# Mutating a minibinder against a Companilactobacillus bacteriocin immunity protein

The binder covered a mostly helical surface on a bacteriocin immunity protein from Companilactobacillus, where tyrosine and leucine side chains lay among polar and charged groups. All structures and outcomes here were computed, not measured.

Target sequence: MKLNDNSEAKKVLSELYTDMNNAENVDTDGYCKELILSTYNLLDENYSLTHLFGKLKEDKKVLKALDGMGSGEDYMQKIDWMSHNPGFTVE

Starting binder, 75 residues: VADLKEAFLRDARRIAAKGGKRARNLLKALESIVQDRLAEVEEDGDDDASPEERRRLESLRDIVAELIRALEEAS

Co-folded model of the target and the binder:
């Protein structure tokens, strides 16, 4: 049995961390990157994907960092998908 | 680009400087991300860049692991 597609969620966070860390003048104090790493760890704890990604989607600093990235719109769509997709979480 | 390792190390050192159990846990997540990148390079991704990128990622993984060990010894 798959970990309820946790590997896809981890891949999204891994790619986001990489691109954000490589972007110039984005998240220079490291707040968003630390939140991403914390969320990555929580996926190993079998937390709800919709809850974790909902938190990311609502964070104003995360939204601002995504605006500063060239791929930010793609990541916003992926985060939004994960926050609303009940296929990974039992209602 | 060519500074991917440097960007990761800069962030890893920033986290390590904070110390404590939180820093250790964040660095473990970072180590996992580096391992995921290594697995991608090995699967059949971009073979042209694979040997050089692999070496840089392996070096990064080793350094992050060393930072984790240092935090564990301090705690």
């Amino acid at each position: 049995m798959k970990l309820n597609d946790n590997s896809e969620a981890k891949k999204v966070l891994s790619e986001l961390y990489t691109d954000m860390n490589n972007a110039e003048n984005v998240d220079t104090d490291g707040y968003c990157k630390e939140l991403i790493l914390s969320t990555y760890n929580l996926l190993d704890e079998n937390y709800s994907l919709t809850h974790l990604f909902g938190k990311l989607k609502e964070d104003k600093k995360v939204l601002k960092a995504l605006d500063g990235m060239g791929s930010g719109e793609d990541y916003m769509q992926k985060i939004d998908w994960m926050s609303h997709n009940p296929g990974f979480t039992v209602e | 680009v060519a500074d991917l390792k440097e960007a990761f190390l800069r962030d890893a050192r920033r986290i390590a400087a904070k110390g404590g159990k939180r820093a250790r846990n964040l660095l473990k997540a970072l180590e996992s991300i580096v391992q995921d990148r290594l697995a991608e390079v090995e699967e059949d991704g971009d073979d042209d860049a694979s040997p050089e990128e692999r070496r840089r990622l392996e070096s990064l993984r080793d350094i992050v692991a060393e930072l984790i060990r240092a935090l564990e010894e301090a705690s």

The binder's first two helices faced target residues from S14 to N41. Each trial made one mutation in the working design, meaning the best one so far.

## Trial 1: A29L

Binder A29, in helix 2, rested against target L37 and Y40. With leucine there, the predicted interaction lost much of its strength. No reliable bound arrangement emerged, so contacts could not be read, but the site probably had too little room for leucine.

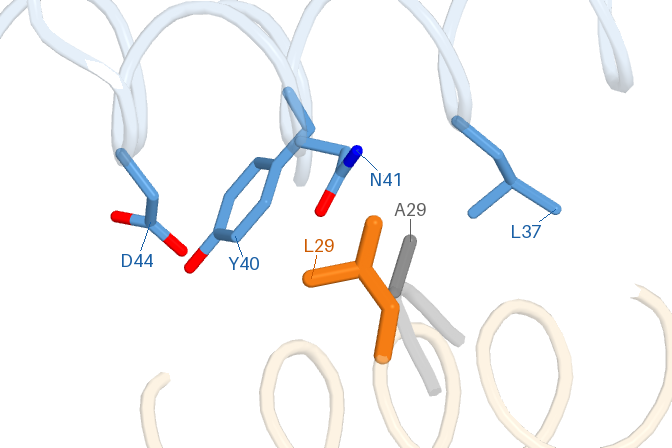
A29L near target L37 and Y40, with the old side chain gray, the new one orange and target residues blue. Each close-up shows one of several predicted models, with close polar atoms joined by dashes; only those that persist from model to model count as bonds in the text.

## Trial 2: I33T

Binder I33, a turn further along, lay against target S14, Y17 and Y40. I33T rendered the binder far less potent in the prediction. Threonine kept only S14, and its hydroxyl was probably a poor fit between the aromatic rings.

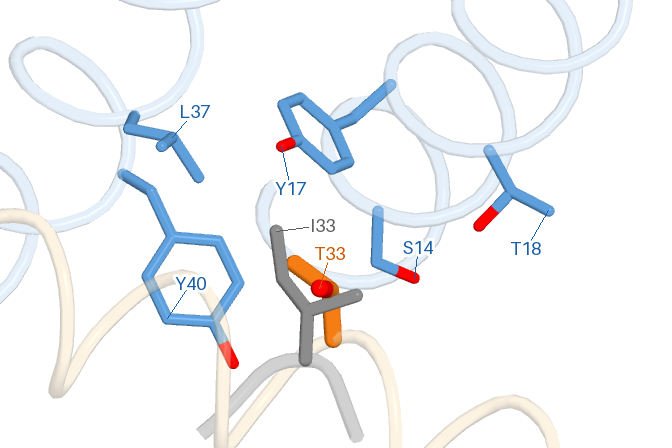
I33T with target S14, Y17 and Y40.

## Trial 3: S32W

Binder S32, also in helix 2, touched target Y40. Judged against the working design, S32W conferred essentially no change in predicted binding. Tryptophan met the same tyrosine, suggesting room for bulk but little reward for it.

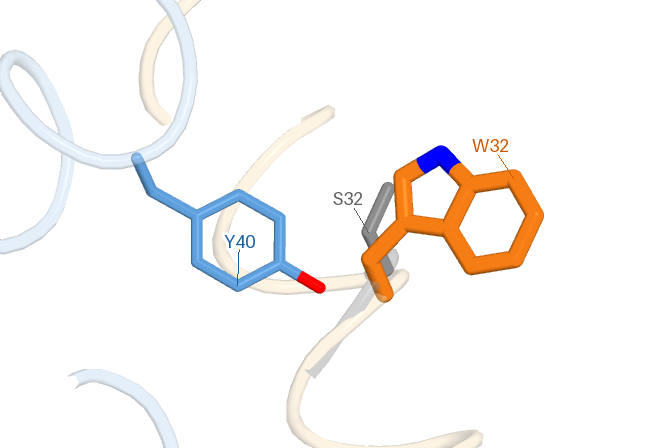
S32W beside target Y40.

## Trial 4: D11E

In helix 1, binder D11 hydrogen-bonded to target Y17 and formed a salt bridge with K33. The D11E binder was a comparable predicted hit. Glutamate traded Y17 for target N21 but kept the salt bridge, which may have been what mattered.

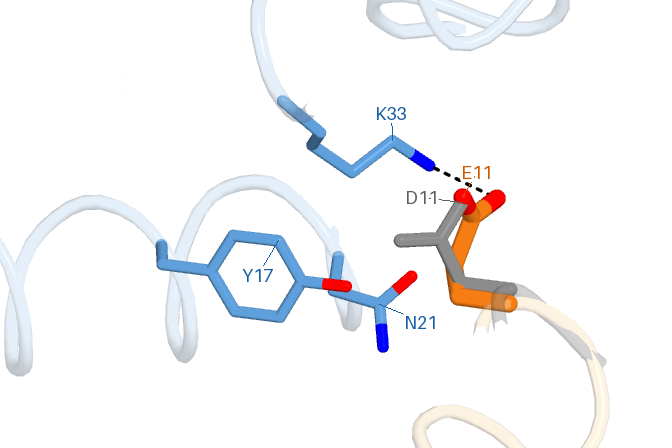
D11E with target Y17, N21 and K33.

## Trial 5: L26M

Binder L26, in helix 2, nestled against target E34, L37 and S38. With L26M present, the modelled hold on the target loosened. Methionine lost S38, so leucine's branched shape seemed to fill the site better than a flexible chain.

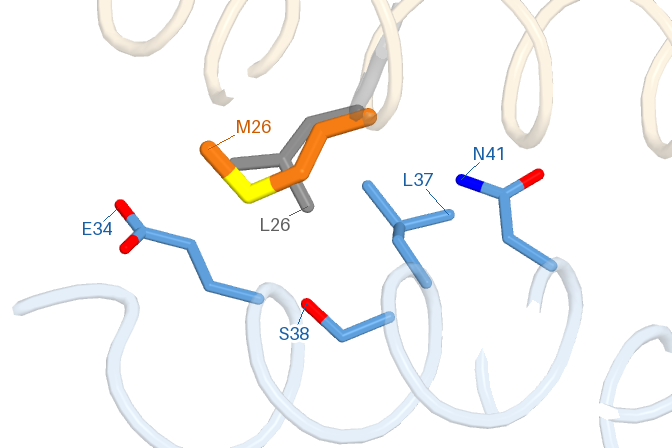
L26M with target E34, L37 and S38.

## Trial 6: F8W

Binder F8, in helix 1, leaned on target Y17 and T18. In the F8W variant, predicted recognition was poorer. Tryptophan kept both and reached target N21, but binder A7 lost its backbone hydrogen bond to N21 and D11 its packing against Y17. The larger ring may have displaced its neighbors.

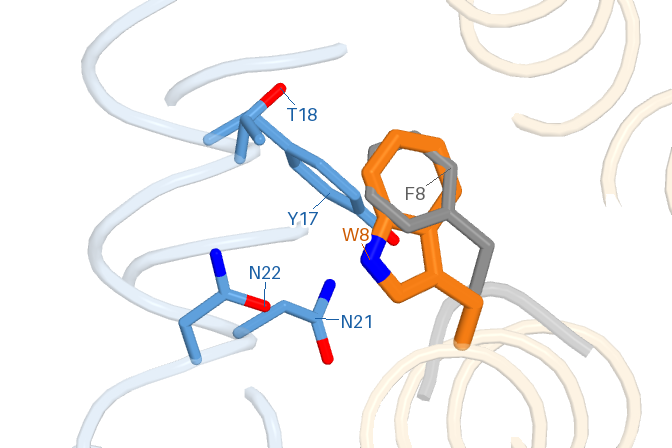
F8W with target Y17, T18 and N21.

## Trial 7: I33V

Binder I33, against target S14, Y17 and Y40, was next shortened to valine. The predicted interaction kept about the same strength. Valine retained S14 and Y40 while losing Y17. Since similarly sized threonine had fared far worse, nonpolar character appeared more important here than reach.

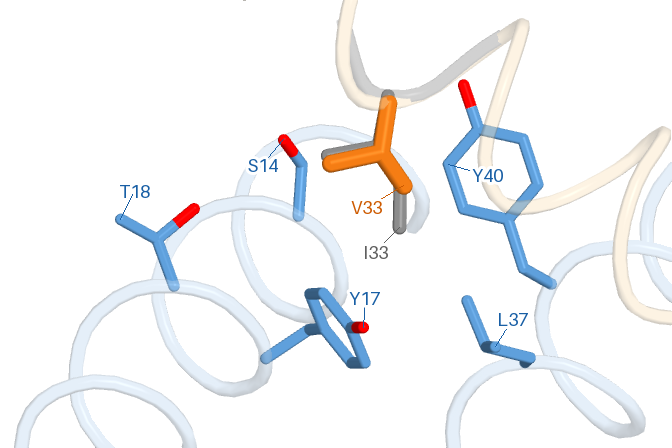
I33V with target S14, Y17 and Y40.

## Trial 8: L60A

Binder L60, in helix 3, had no persistent contact with the target. L60A rendered the binder less potent in the model. Alanine made no steady contact either, though binder D11 stopped packing against target Y17. Leucine may have braced the binder's own helices, but the contacts did not settle this.

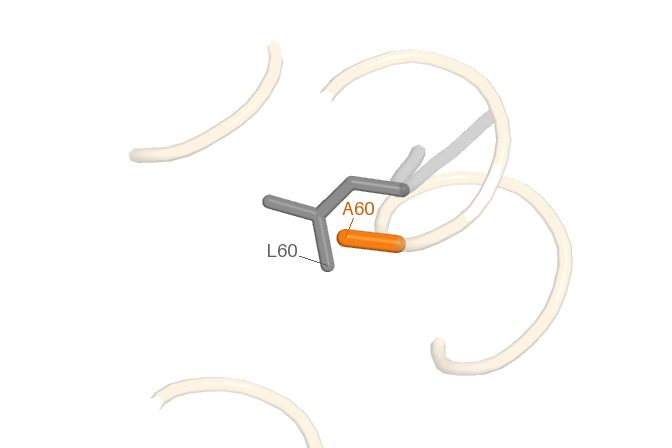
L60A, with no target residue close enough to draw.

## Trial 9: L4T

Binder L4, in the loop before helix 1, only grazed target T18 and N22. Judged against the working design, L4T conferred improved predicted binding. Threonine hydrogen-bonded to target N22, so a small polar group plausibly suited this rim better than a loosely engaged leucine. L4T was carried forward.

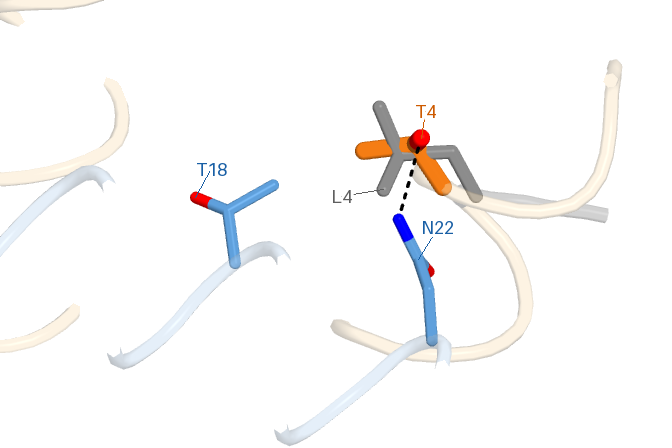
L4T with target T18 and N22.

## Trial 10: K18Q

Binder K18, in helix 1, formed a salt bridge with target E34. The K18Q binder was predicted to be about as good a hit as the working design. Glutamine hydrogen-bonded to the same carboxylate, so a neutral donor apparently sufficed.

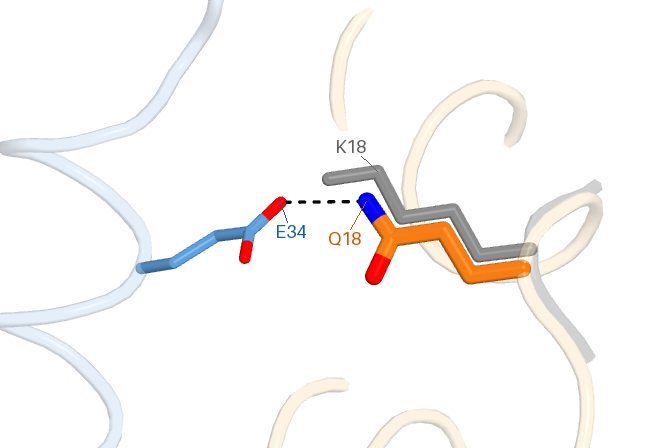
K18Q beside target E34.

## Trial 11: F8L

Leucine replaced binder F8, the ring against target Y17 and T18. The predicted hold loosened sharply. Leucine touched only target N21, binder A7 lost that residue, and binder D11 lost its hydrogen bond to target Y17. Given the tryptophan result, phenylalanine's size and shape probably helped seat helix 1.

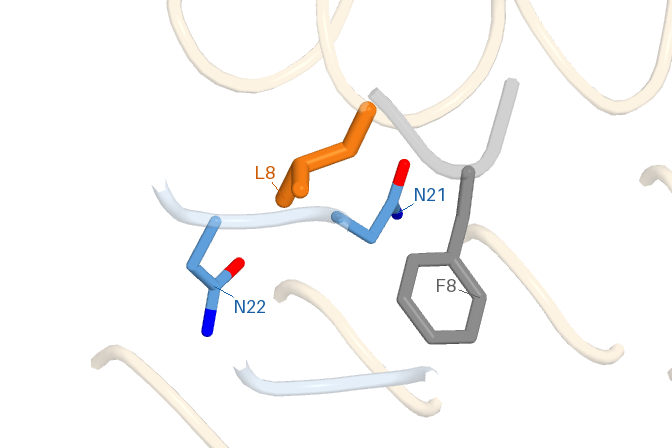
F8L with target N21 and N22, the old binder laid onto the new pose.

## Trial 12: N25L

Binder N25, in helix 2, made a backbone hydrogen bond with target N41. In the N25L variant, predicted recognition was intact. The bond survived, suggesting that it did not need the binder's side-chain amide.

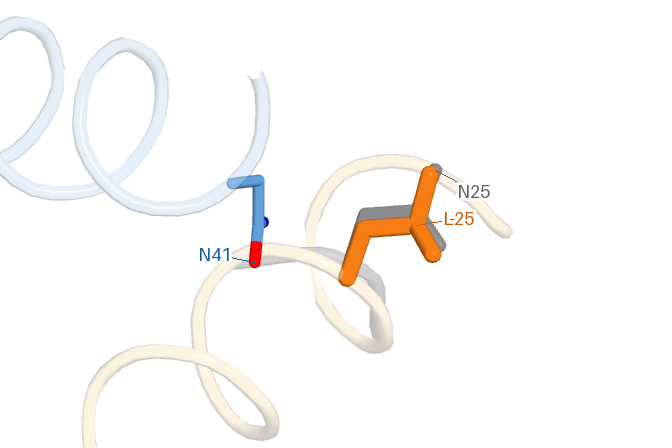
N25L beside target N41.

## Trial 13: R37S

Binder R37, in helix 2, only brushed target T18 in the working design. The R37S interaction lost predicted strength. Serine made no lasting contact, while binder R14 lost packing against target E34 and binder A29 against target Y40. Arginine may have steadied the pose, though its slight contact hardly explained the loss.

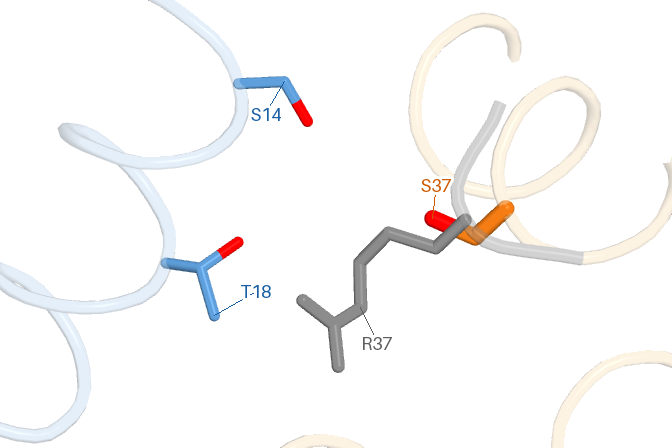
R37S with target S14 and T18.

## Trial 14: L26N

Binder L26, against target E34, L37 and S38, became asparagine. This rendered the binder far less potent in the prediction. Asparagine kept L37 and hydrogen-bonded to S38, but lost E34, as did binder R14. The new bond apparently could not replace leucine's close nonpolar fit.

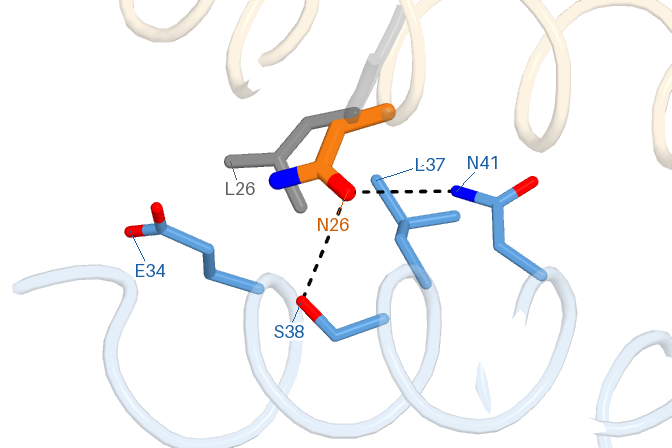
L26N with target E34, L37 and S38.

## Trial 15: R14T

Binder R14, in helix 1, hydrogen-bonded to the backbone of target D29, lay against G30 and E34, and formed a salt bridge with E34. Judged against the working design, R14T conferred diminished predicted binding. Threonine kept none of these contacts, probably lacking both the reach and the charge for this acidic patch.

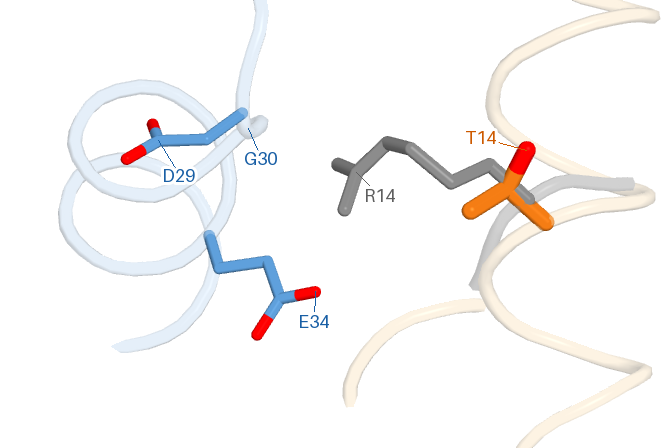
R14T with target D29, G30 and E34.

## Trial 16: N25K

Lysine replaced binder N25, with its backbone hydrogen bond to target N41. The N25K binder was a comparable predicted hit. The bond persisted as it had with leucine, suggesting that side-chain chemistry mattered little here.

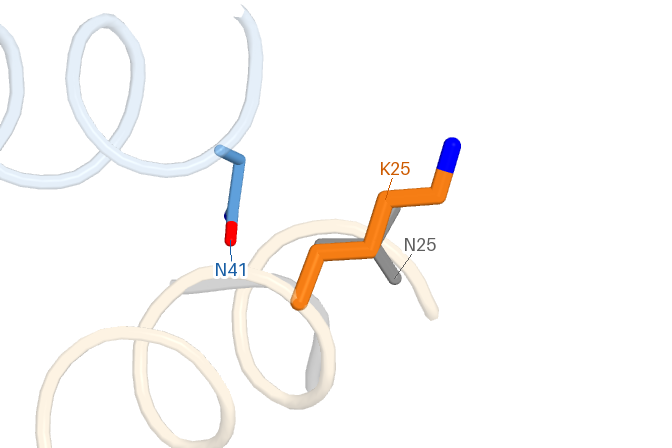
N25K beside target N41.

## Trial 17: A29S

Binder A29, against target L37 and Y40, received a hydroxyl. With A29S present, the modelled hold loosened. Serine kept L37 and hydrogen-bonded to its backbone but lost Y40, and the bond between binder N25 and target N41 disappeared. Together with A29L, this suggested a site suited to something both small and nonpolar.

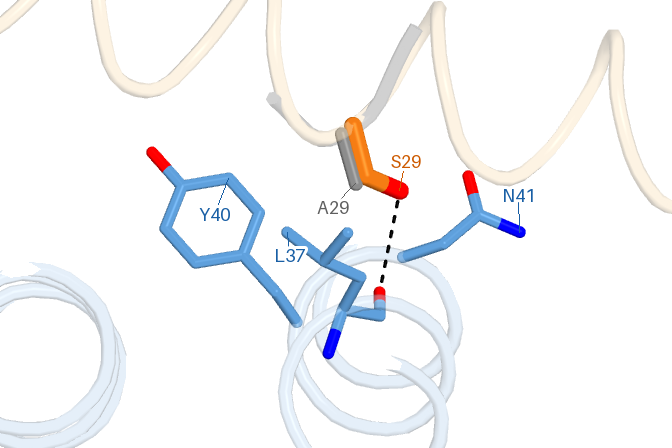
A29S with target L37, Y40 and N41.

## Trial 18: A7W

Binder A7, in helix 1, touched target N21 and N22 and made a backbone hydrogen bond with N21. In the A7W variant, predicted recognition was better. Tryptophan spread over target N22, A23 and E24, and this added loop coverage may explain the gain.

The interface also shifted. Binder F8 left target Y17 and T18 and made a backbone hydrogen bond with N21, binder R14 bonded to the backbone of target T28, and binder T4 lost its bond to target N22. A7W was carried forward.

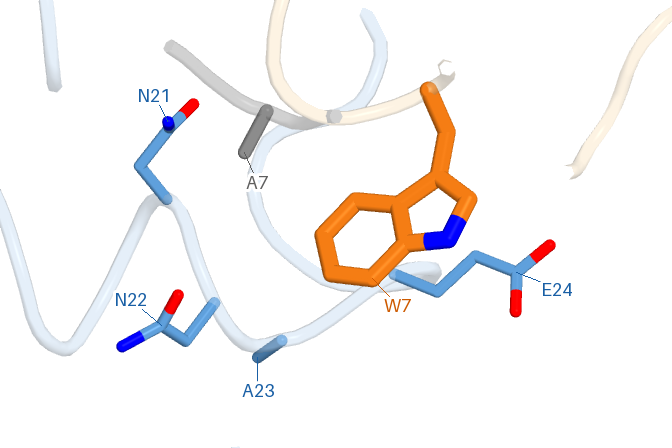
A7W with target N21, N22, A23 and E24, the old binder laid onto the new pose.

## The resulting design

The best design overall combined L4T and A7W. It had a confidently modelled interface and was predicted to bind better than the starting binder.

Final sequence: VADTKEWFLRDARRIAAKGGKRARNLLKALESIVQDRLAEVEEDGDDDASPEERRRLESLRDIVAELIRALEEAS

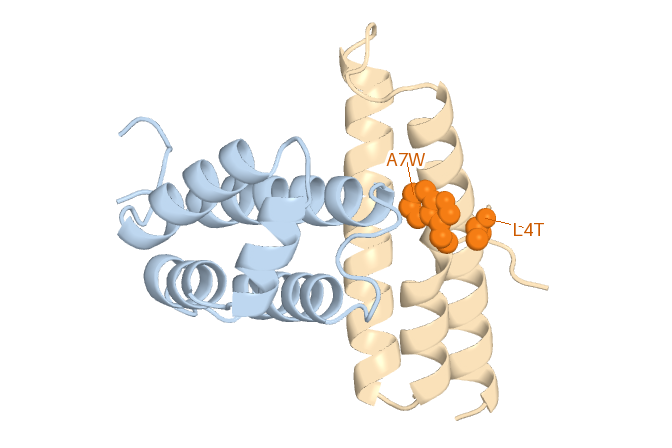
The final complex, with the target pale blue, the binder pale orange and side chains that differ from the start as orange spheres.

## What this target wants from a binder

The predictions favor a closely fitted nonpolar face on binder helix 2. That means leucine at position 26 against target E34, L37 and S38, alanine at 29 against target L37, and isoleucine or valine at 33 near target S14 and Y40. Polar replacements fared poorly at all three, even when they added hydrogen bonds, as did methionine at 26 and leucine at 29.

On helix 1, they favor tryptophan at 7 over the target's A23 and E24 loop, an acid at 11 facing target K33, and arginine at 14 reaching the loop around target D29. Phenylalanine at 8 beat both larger and smaller replacements, and threonine at 4 helped, though both results came before A7W changed their contacts.

Binder positions 18, 25 and 32 tolerated the substitutions tried. The predictions argue against trimming binder R37 or L60, even though they made little or no target contact when mutated.